The binder covered a largely helical surface of Rev, the lentiviral protein that exports viral RNA from the nucleus. This surface mixed leucines and aromatic rings with charged side chains and included the loop at the N-terminus. All structures and binding effects described here came from computation, and none was measured.

Target sequence: MPLGPEERRLLRLIAFLYRSNPYPSVEGTARQRRRARRRWKNRQKQIYALAERIWGTRQEDQLVQAIDQLVLDTQHLVTQQLPDPPSQA

Starting antibody Fv: VH: EVQLVESGGGLVQPGGSLRLSCAASGFDFEFSMMHWVRQATGKGLEWVSGILPHFLKLYPDSVKGRFTISRENAKNSLYLQMNSLRAGDTAVYYCARGDIRNVDALWDMDVWGQGTTVTVSS VL: DIQMTQSPSTLSASVGDRVTITCRASQSIGDNLAWYQQKPGKAPKLLIYKANTLQSGVPSRFSGSGSGTEFTLTISSLQPDDFATYYCKQNEGGWTFGQGTKVEIK

Folding the sequences together gives this model.
Amino acid sequence: MPLGPEERRLLRLIAFLYRSNPYPSVEGTARQRRRARRRWKNRQKQIYALAERIWGTRQEDQLVQAIDQLVLDTQHLVTQQLPDPPSQA
Amino acid sequence: EVQLVESGGGLVQPGGSLRLSCAASGFDFEFSMMHWVRQATGKGLEWVSGILPHFLKLYPDSVKGRFTISRENAKNSLYLQMNSLRAGDTAVYYCARGDIRNVDALWDMDVWGQGTTVTVSS
Amino acid sequence: DIQMTQSPSTLSASVGDRVTITCRASQSIGDNLAWYQQKPGKAPKLLIYKANTLQSGVPSRFSGSGSGTEFTLTISSLQPDDFATYYCKQNEGGWTFGQGTKVEIK
């Protein structure tokens, strides 16, 4: 299986967000085109930063759930400090 | 002109490692999705990995945990680190681009490199 | 995961023939299908994306149709340059290629 359901959902979200930020036309002066492309690039970076944050939060949730189950299953790991999840920001 | 040039293929023993490189030119590499696709001699195409412009790395189960895709946007370069290689990894490896500026072809591969050959043999 | 099955695996045809290649998805992929052409020793070349949209520079004798689970690539009048292997690829859930259809001269 090449991709899981969470990855597919993220790719669909990225496609939706990309469609909301269409690449600028070739009309206008060279300066106008450069400004439009710069604005497009800035929004693309924001889109992928949001997607990255959403993905990172889900990985942390999955890690926390796995650690919790291990503690319940064995109870012998009480002497081992469970690692804090990575920063969510 | 848009170009992709792969390198780093060669002969390696089972269990060995190799790093492939793909040099990109003629487009905004920073904003492109990039892929690795492989093809064994006389066989079909198999998607091996993909990477969105900045972070999300994607793998099929067949290589997950053994292969790592990465990119250096400042150098217009894409990489594939291949570890724990097996005979079944023997193939030509292509680097390919997804042009995110065309929303209708967002996940398609409109430019391909020439390929680099990886042979895993005892 | 989504499996892609092409038929036929090999097809013999003459210059001028109408050629049809079929691709079936194991579940609905909407119109998220592309066709690629590959000649021996060369990288694949994108022909059609979004099921029926011709990539820039591709001759109009190529066309695509279908949606959901069944798709067709048609070459209206086969030319010498068209003897190649053709692959469909889905991108609805990951990236999966069909096994390929080799078009040979007969």

HC and LC denote the binder's heavy and light chains, numbered sequentially along each sequence shown. At the start, CDR-H1 lay against Rev W40 to K45, CDR-H2 spanned Rev L3 to L11 and Y48 to W55, and CDR-H3 reached Rev L11 to Y23 and W40. Each mutant was built from, and compared with, the best design so far.

The first mutant carried LC Q55H, at a CDR-L2 glutamine with no steady hold on Rev. Computed binding stayed level. The histidine found no partner either, probably because the position lay too far from the target.

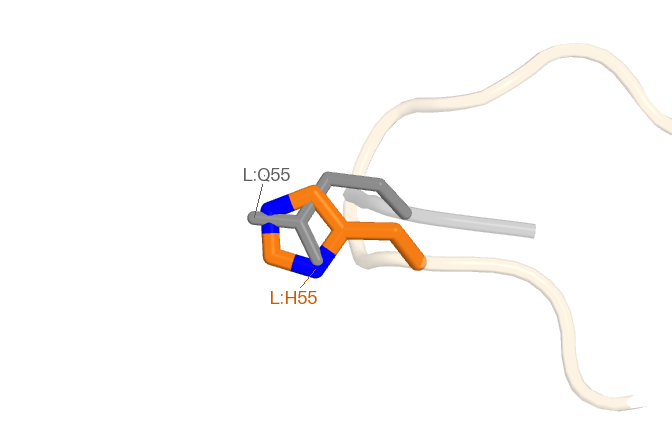
LC Q55H, with no Rev residue near enough to draw; close-ups show old side chains in gray, new ones in orange and Rev in blue. The close-ups each come from a single predicted structure, whose polar contacts are dashed; a bond that most other predictions lack is treated as absent in the text.

HC L52Q and I100V came next. L52 in CDR-H2 had grazed Rev L11 and I14, while I100 in CDR-H3 had packed against Rev Y18 and W40. The pair was about equal by the score. Q52 settled against L11 and I14, and V100 kept both aromatic partners, suggesting that a shorter branched side chain sufficed there.

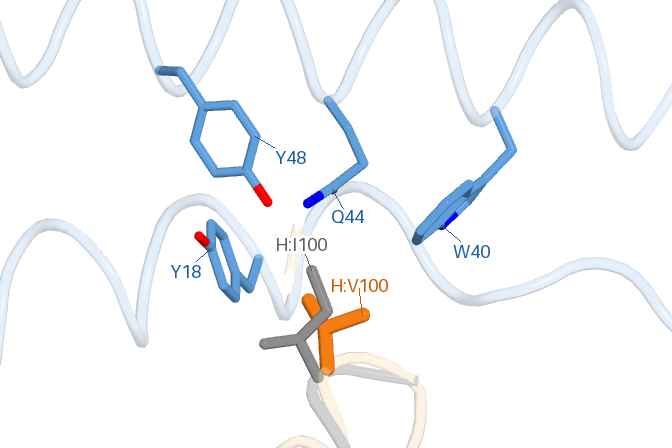
HC I100V beside Rev Y18, W40, Q44 and Y48.

Another mutant combined HC L58D, Y59P, R101Y and N102M. L58 had rested on Rev L3, E7 and L11, Y59 had brushed Rev P2, R101 had lain against Rev Y23 and W40, and N102 had no steady partner. By the model, it was far less likely to bind. No reliable pose emerged. An aspartate among leucines and beside a glutamate was a plausible liability, but no substitution could be singled out.

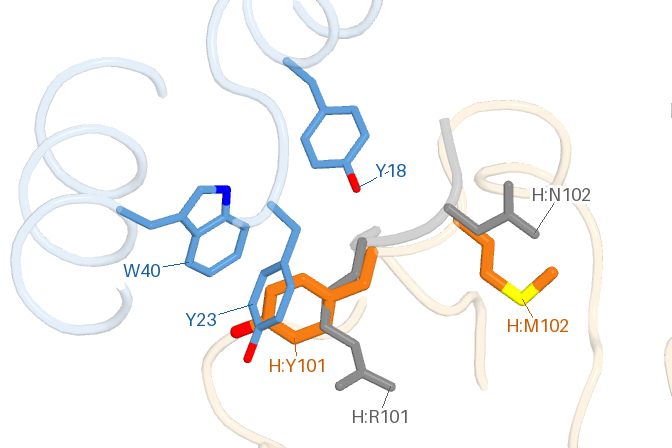
HC R101Y and N102M near Rev Y18, Y23 and W40, with the mutant overlaid on the earlier pose.

HC Y59F removed the hydroxyl from the tyrosine that skimmed Rev P2. No real change in affinity was expected. Phenylalanine made the same glancing contact, so the hydroxyl seemed dispensable.

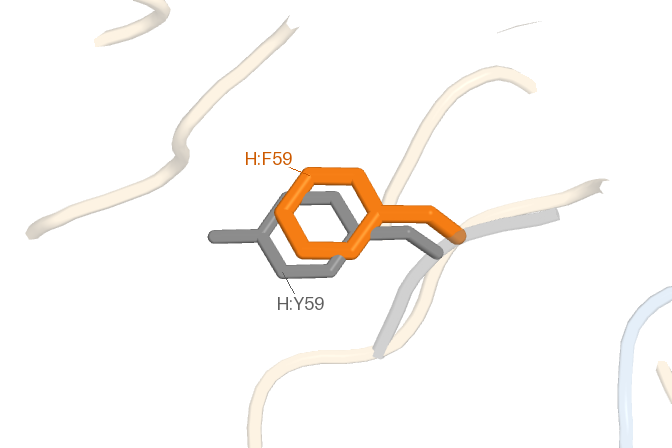
HC Y59F, with no Rev residue close enough to show.

HC L106V shortened a CDR-H3 leucine that had packed on Rev A15 and Y18. Computed binding held steady. Valine retained Y18 while HC V103 took up A15, which may have compensated.

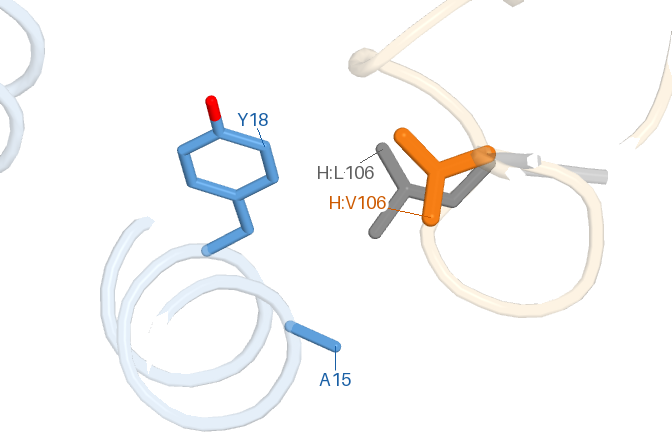
HC L106V beside Rev A15 and Y18.

HC F55I, L58F, Y59F and W107R were tried together. F55 had covered Rev A51 and E52, L58 had met Rev L3, E7 and L11, Y59 had grazed Rev P2, and W107 had packed on Rev L11. This mutant was inferior by the score. I55 and R107 made only faint contacts, F58 kept the leucines but lost E7, F59 left P2, and LC D1 left Rev M1. Since Y59F alone had been neutral, thinner packing at the other positions was the likelier cause.

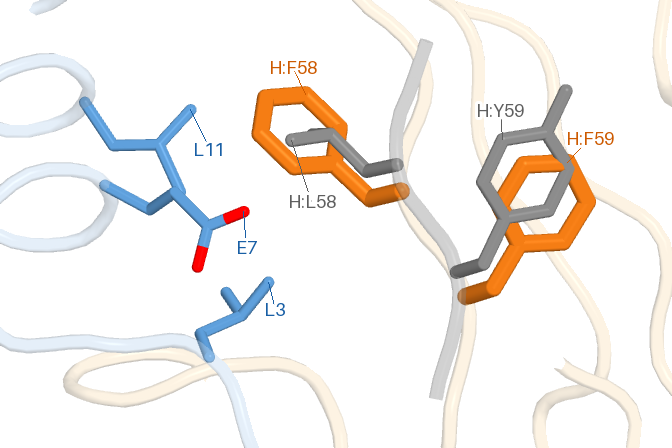
HC L58F and Y59F with Rev L3, E7 and L11.

HC I100M and W107D replaced the isoleucine on Rev Y18 and W40 and the tryptophan on Rev L11. Computed binding went down sharply. M100 held only Y18, and D107 had no steady contact. A small charged group is a poor cover for a leucine, although the loss of W40 packing may also have mattered.

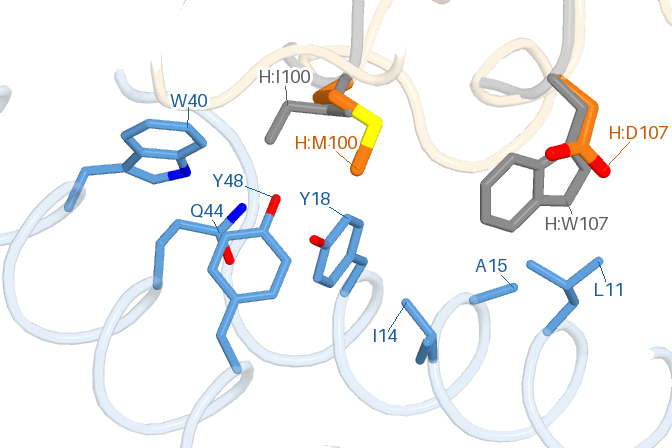
HC I100M and W107D amid Rev L11, I14, A15, Y18 and W40.

HC D104E and L106F altered the aspartate paired with Rev R19 and the leucine on Rev A15 and Y18. The model found this mutant about as likely to bind. Glutamate preserved the salt bridge and phenylalanine stayed on Y18, so keeping the charge and the nonpolar character was apparently enough.

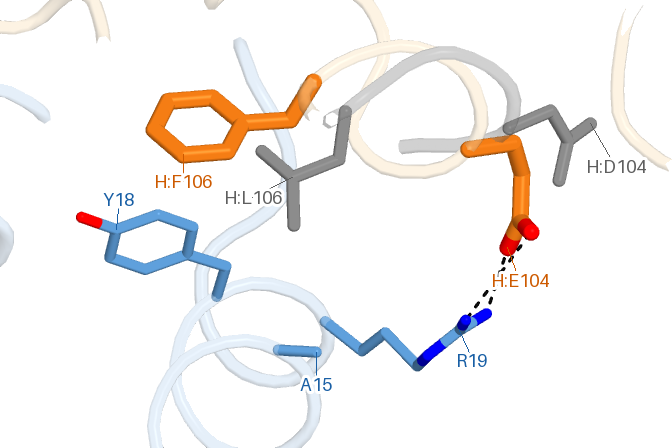
HC D104E and L106F near Rev A15, Y18 and R19.

HC Y59G removed the whole side chain that had brushed Rev P2. The result was comparable by the score. Glycine still grazed P2, and LC D1 lost Rev M1 at no evident cost, implying that neither the ring nor that contact carried much weight.

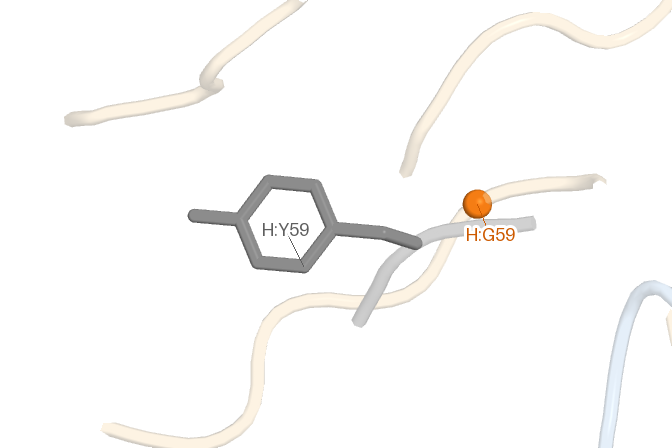
HC Y59G, with no Rev residue within drawing range.

HC L58K was paired with L106V, changing the leucine on Rev L3, E7 and L11 and the one on Rev A15 and Y18. The pair was expected to reduce affinity greatly. K58 had no steady partner and V106 scarcely reached Y18. Rev A51 passed from HC F55 to H54, and HC V103 picked up Rev A15. Because L106V alone had been tolerated, suspicion fell on the lysine, whose charge probably suited the leucine patch poorly despite the nearby E7.

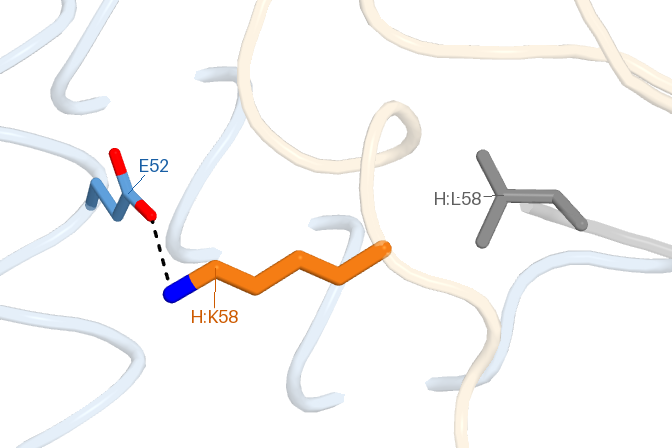
HC L58K near Rev E52, with the earlier binder overlaid on the new pose.

The next mutant held HC P53D, N102R, L106H and W107E. P53 had packed on Rev Y48, L106 on Rev A15 and Y18, and W107 on Rev L11, while N102 had been free. It was far inferior by the score. D53 stayed on Y48, but H106 disengaged, and R102 and E107 merely grazed Rev R19 and A15. HC I100 and R101 also lost Rev W40 and Y23, respectively, while CDR-H2 contacts shifted toward Rev E52 and W55. Polar replacements may have loosened CDR-H3 from its nonpolar footing.

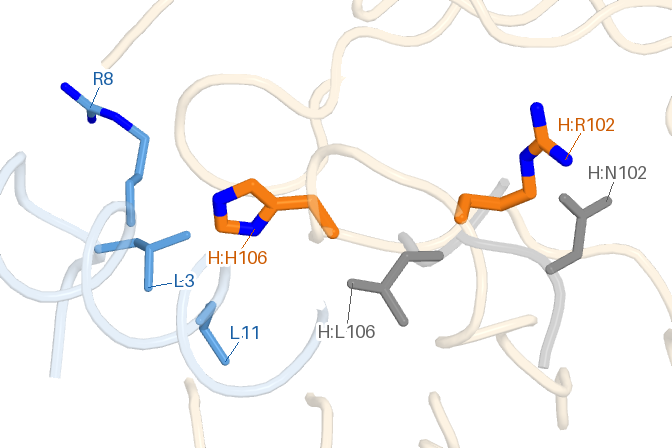
HC N102R and L106H with Rev L3, R8 and L11, the earlier binder overlaid on the new pose.

HC P53F, F55Y, L56M and L58N reworked CDR-H2. The original residues had touched, in order, Rev Y48; A51 and E52; L10 and W55; and L3, E7 and L11. Computed binding fell steeply. The model could not place this binder with confidence, so contacts offered no explanation, though this was another polar replacement of L58.

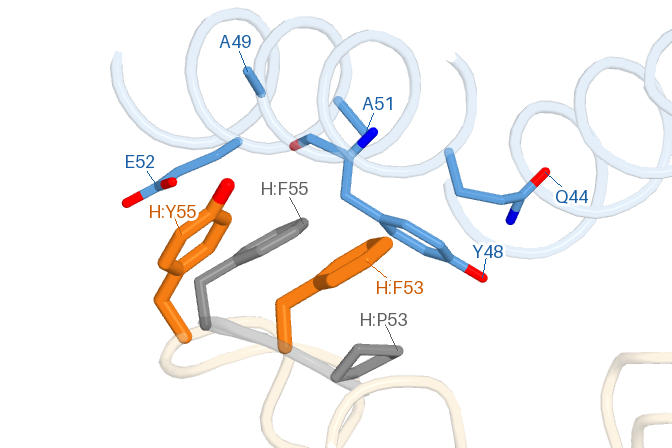
HC P53F and F55Y near Rev Q44, Y48, A51 and E52, with the mutant overlaid on the earlier pose.

HC Y59K put a charge in place of the tyrosine at the edge of Rev P2. Expected affinity was essentially unchanged. Lysine made no steady contact, HC L58 lost Rev L3, and LC D1 lost Rev M1. Position 59 again appeared peripheral.

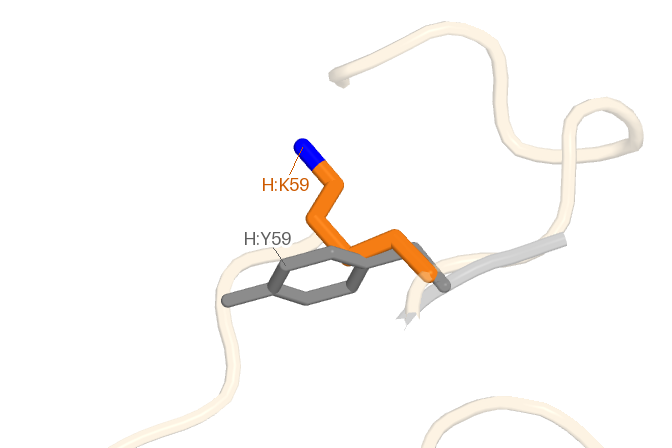
HC Y59K, with no Rev residue near enough to appear.

HC H54Q replaced a CDR-H2 histidine that lightly touched Rev Y48. By the model, binding was neither more nor less likely. Glutamine gave up the contact, which had presumably contributed little.

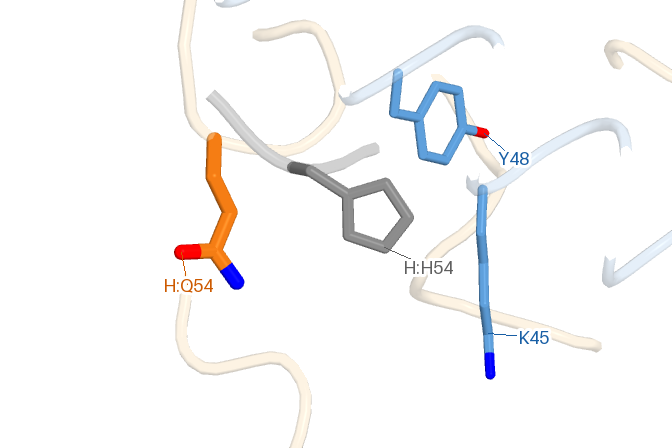
HC H54Q near Rev K45 and Y48.

HC L56W enlarged the leucine lying on Rev L10 and W55. Computed binding went up. Tryptophan kept those partners and added Rev I14 and A51, so its broad ring probably filled more of the nonpolar space between the helices. HC H54 gained a hydrogen bond to Rev Y18 and took A51 from HC F55, HC I100 reached Rev Y48, and HC F31 lost Rev K45. This became the best design so far.

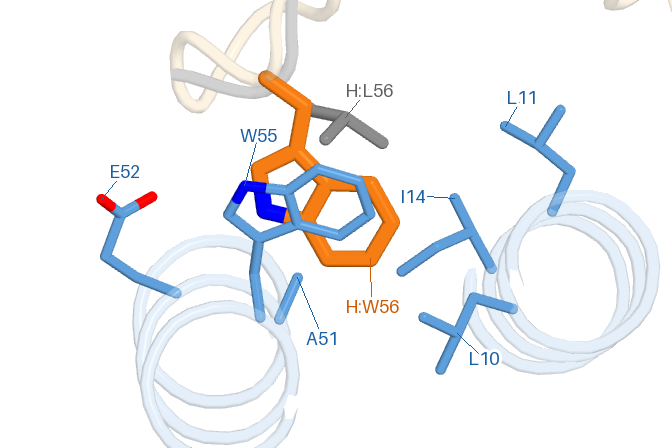
HC L56W among Rev L10, L11, I14, A51, E52 and W55.

On that background, HC P53F was joined by LC G93L. The proline had packed on Rev Y48, and the CDR-L3 glycine had skimmed Rev L3 and R8. The mutant was superior by the score, and both substitutions were carried forward. F53 spanned Rev I14, Y48 and A51, and L93 met Rev G4. HC F31 regained Rev K45 and hydrogen-bonded through backbone to Rev Y18, while HC E30 lost its bonds to Rev K45 and Y48. Added nonpolar packing plausibly outweighed those losses, though the credit could not be divided. Evidently F53 could be accommodated, despite its presence in the earlier CDR-H2 mutant.

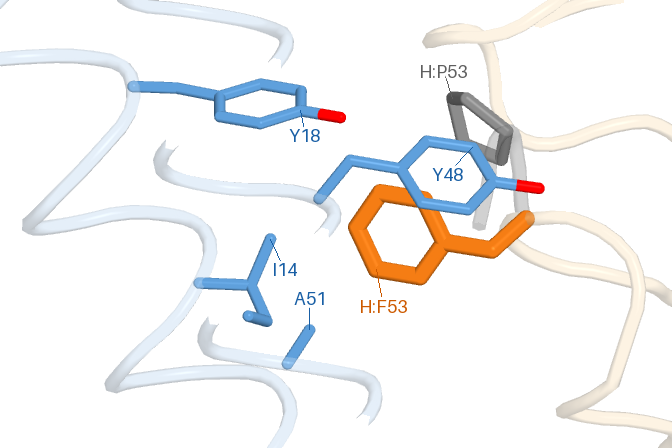
HC P53F with Rev I14, Y18, Y48 and A51.

HC W56L, I100V, R101K and V103P followed. By then W56 lay on Rev L10, L11 and W55, I100 on Rev Y18 and W40, and V103 on Rev A15, Y18 and R19, while R101 packed and hydrogen-bonded with Rev Y23. The set was expected to enhance affinity and became the best design so far. L56 touched Rev E7, L11 and W55, V100 kept its partners, K101 packed on Y23, and P103 retained only R19. HC H54, L58 and D61 gained contacts with Rev E52, E7 and M1, respectively, while LC E92 lost a salt bridge to Rev R12. The contacts did not clearly explain the gain. Proline may have stiffened CDR-H3, and F53, now covering I14 and A51, may have made the tryptophan unnecessary.

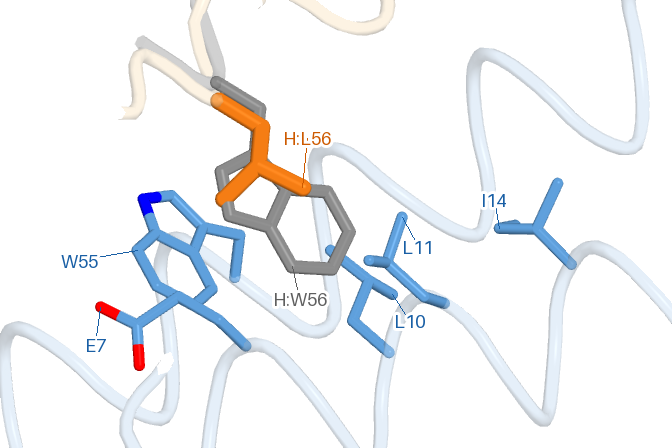
HC W56L beside Rev E7, L10, L11, I14 and W55.

HC L52M and H54S changed a leucine on Rev I14 and a histidine that now packed and hydrogen-bonded with Rev Y48 and E52. Computed binding barely moved. M52 added Rev L11 and Y18, while S54 kept the hydrogen bonds to Y48 but lost E52 and the packing. Gains and losses may have cancelled.

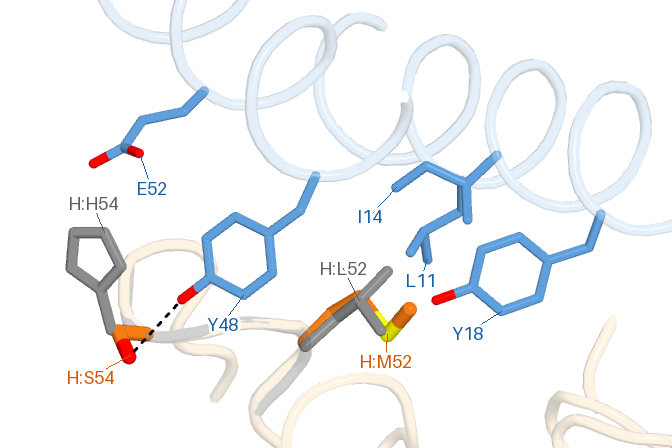
HC L52M and H54S with Rev L11, I14, Y18, Y48 and E52.

The best design overall carried HC P53F, I100V, R101K and V103P with LC G93L, and HC 56 was leucine once more. It had a confidently modelled interface and was far more likely to bind than the start, by the model.

Final sequence: VH: EVQLVESGGGLVQPGGSLRLSCAASGFDFEFSMMHWVRQATGKGLEWVSGILFHFLKLYPDSVKGRFTISRENAKNSLYLQMNSLRAGDTAVYYCARGDVKNPDALWDMDVWGQGTTVTVSS VL: DIQMTQSPSTLSASVGDRVTITCRASQSIGDNLAWYQQKPGKAPKLLIYKANTLQSGVPSRFSGSGSGTEFTLTISSLQPDDFATYYCKQNELGWTFGQGTKVEIK

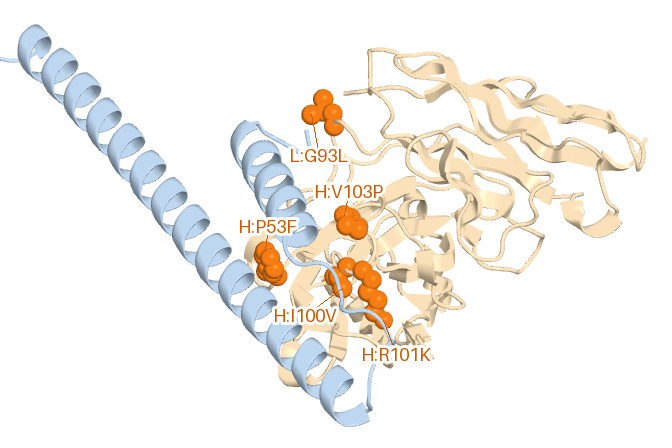
The final complex, with Rev in pale blue, the binder in pale orange and side chains differing from the start as orange spheres.

The predictions favored nonpolar cover across Rev's helices: phenylalanine at HC 53 against Rev I14, Y48 and A51, leucine or tryptophan at HC 56 against Rev W55 depending on its neighbours, and retention of HC F55, L58 and W107. Rev Y18 suited nonpolar side chains at HC 106 and, together with W40, isoleucine or valine at HC 100. HC F31 remained on the Rev helix from W40 to Y48, though it was never varied. Acidic residues met Rev's basic ones, with HC D28 on K41, HC 104 on R19 and LC E92 on R8, while HC 59 and LC 55 offered little. The clearest thing to avoid was a charged or polar residue at HC 58 or 107. Every mutant carrying one had lower computed binding, although each also contained other substitutions.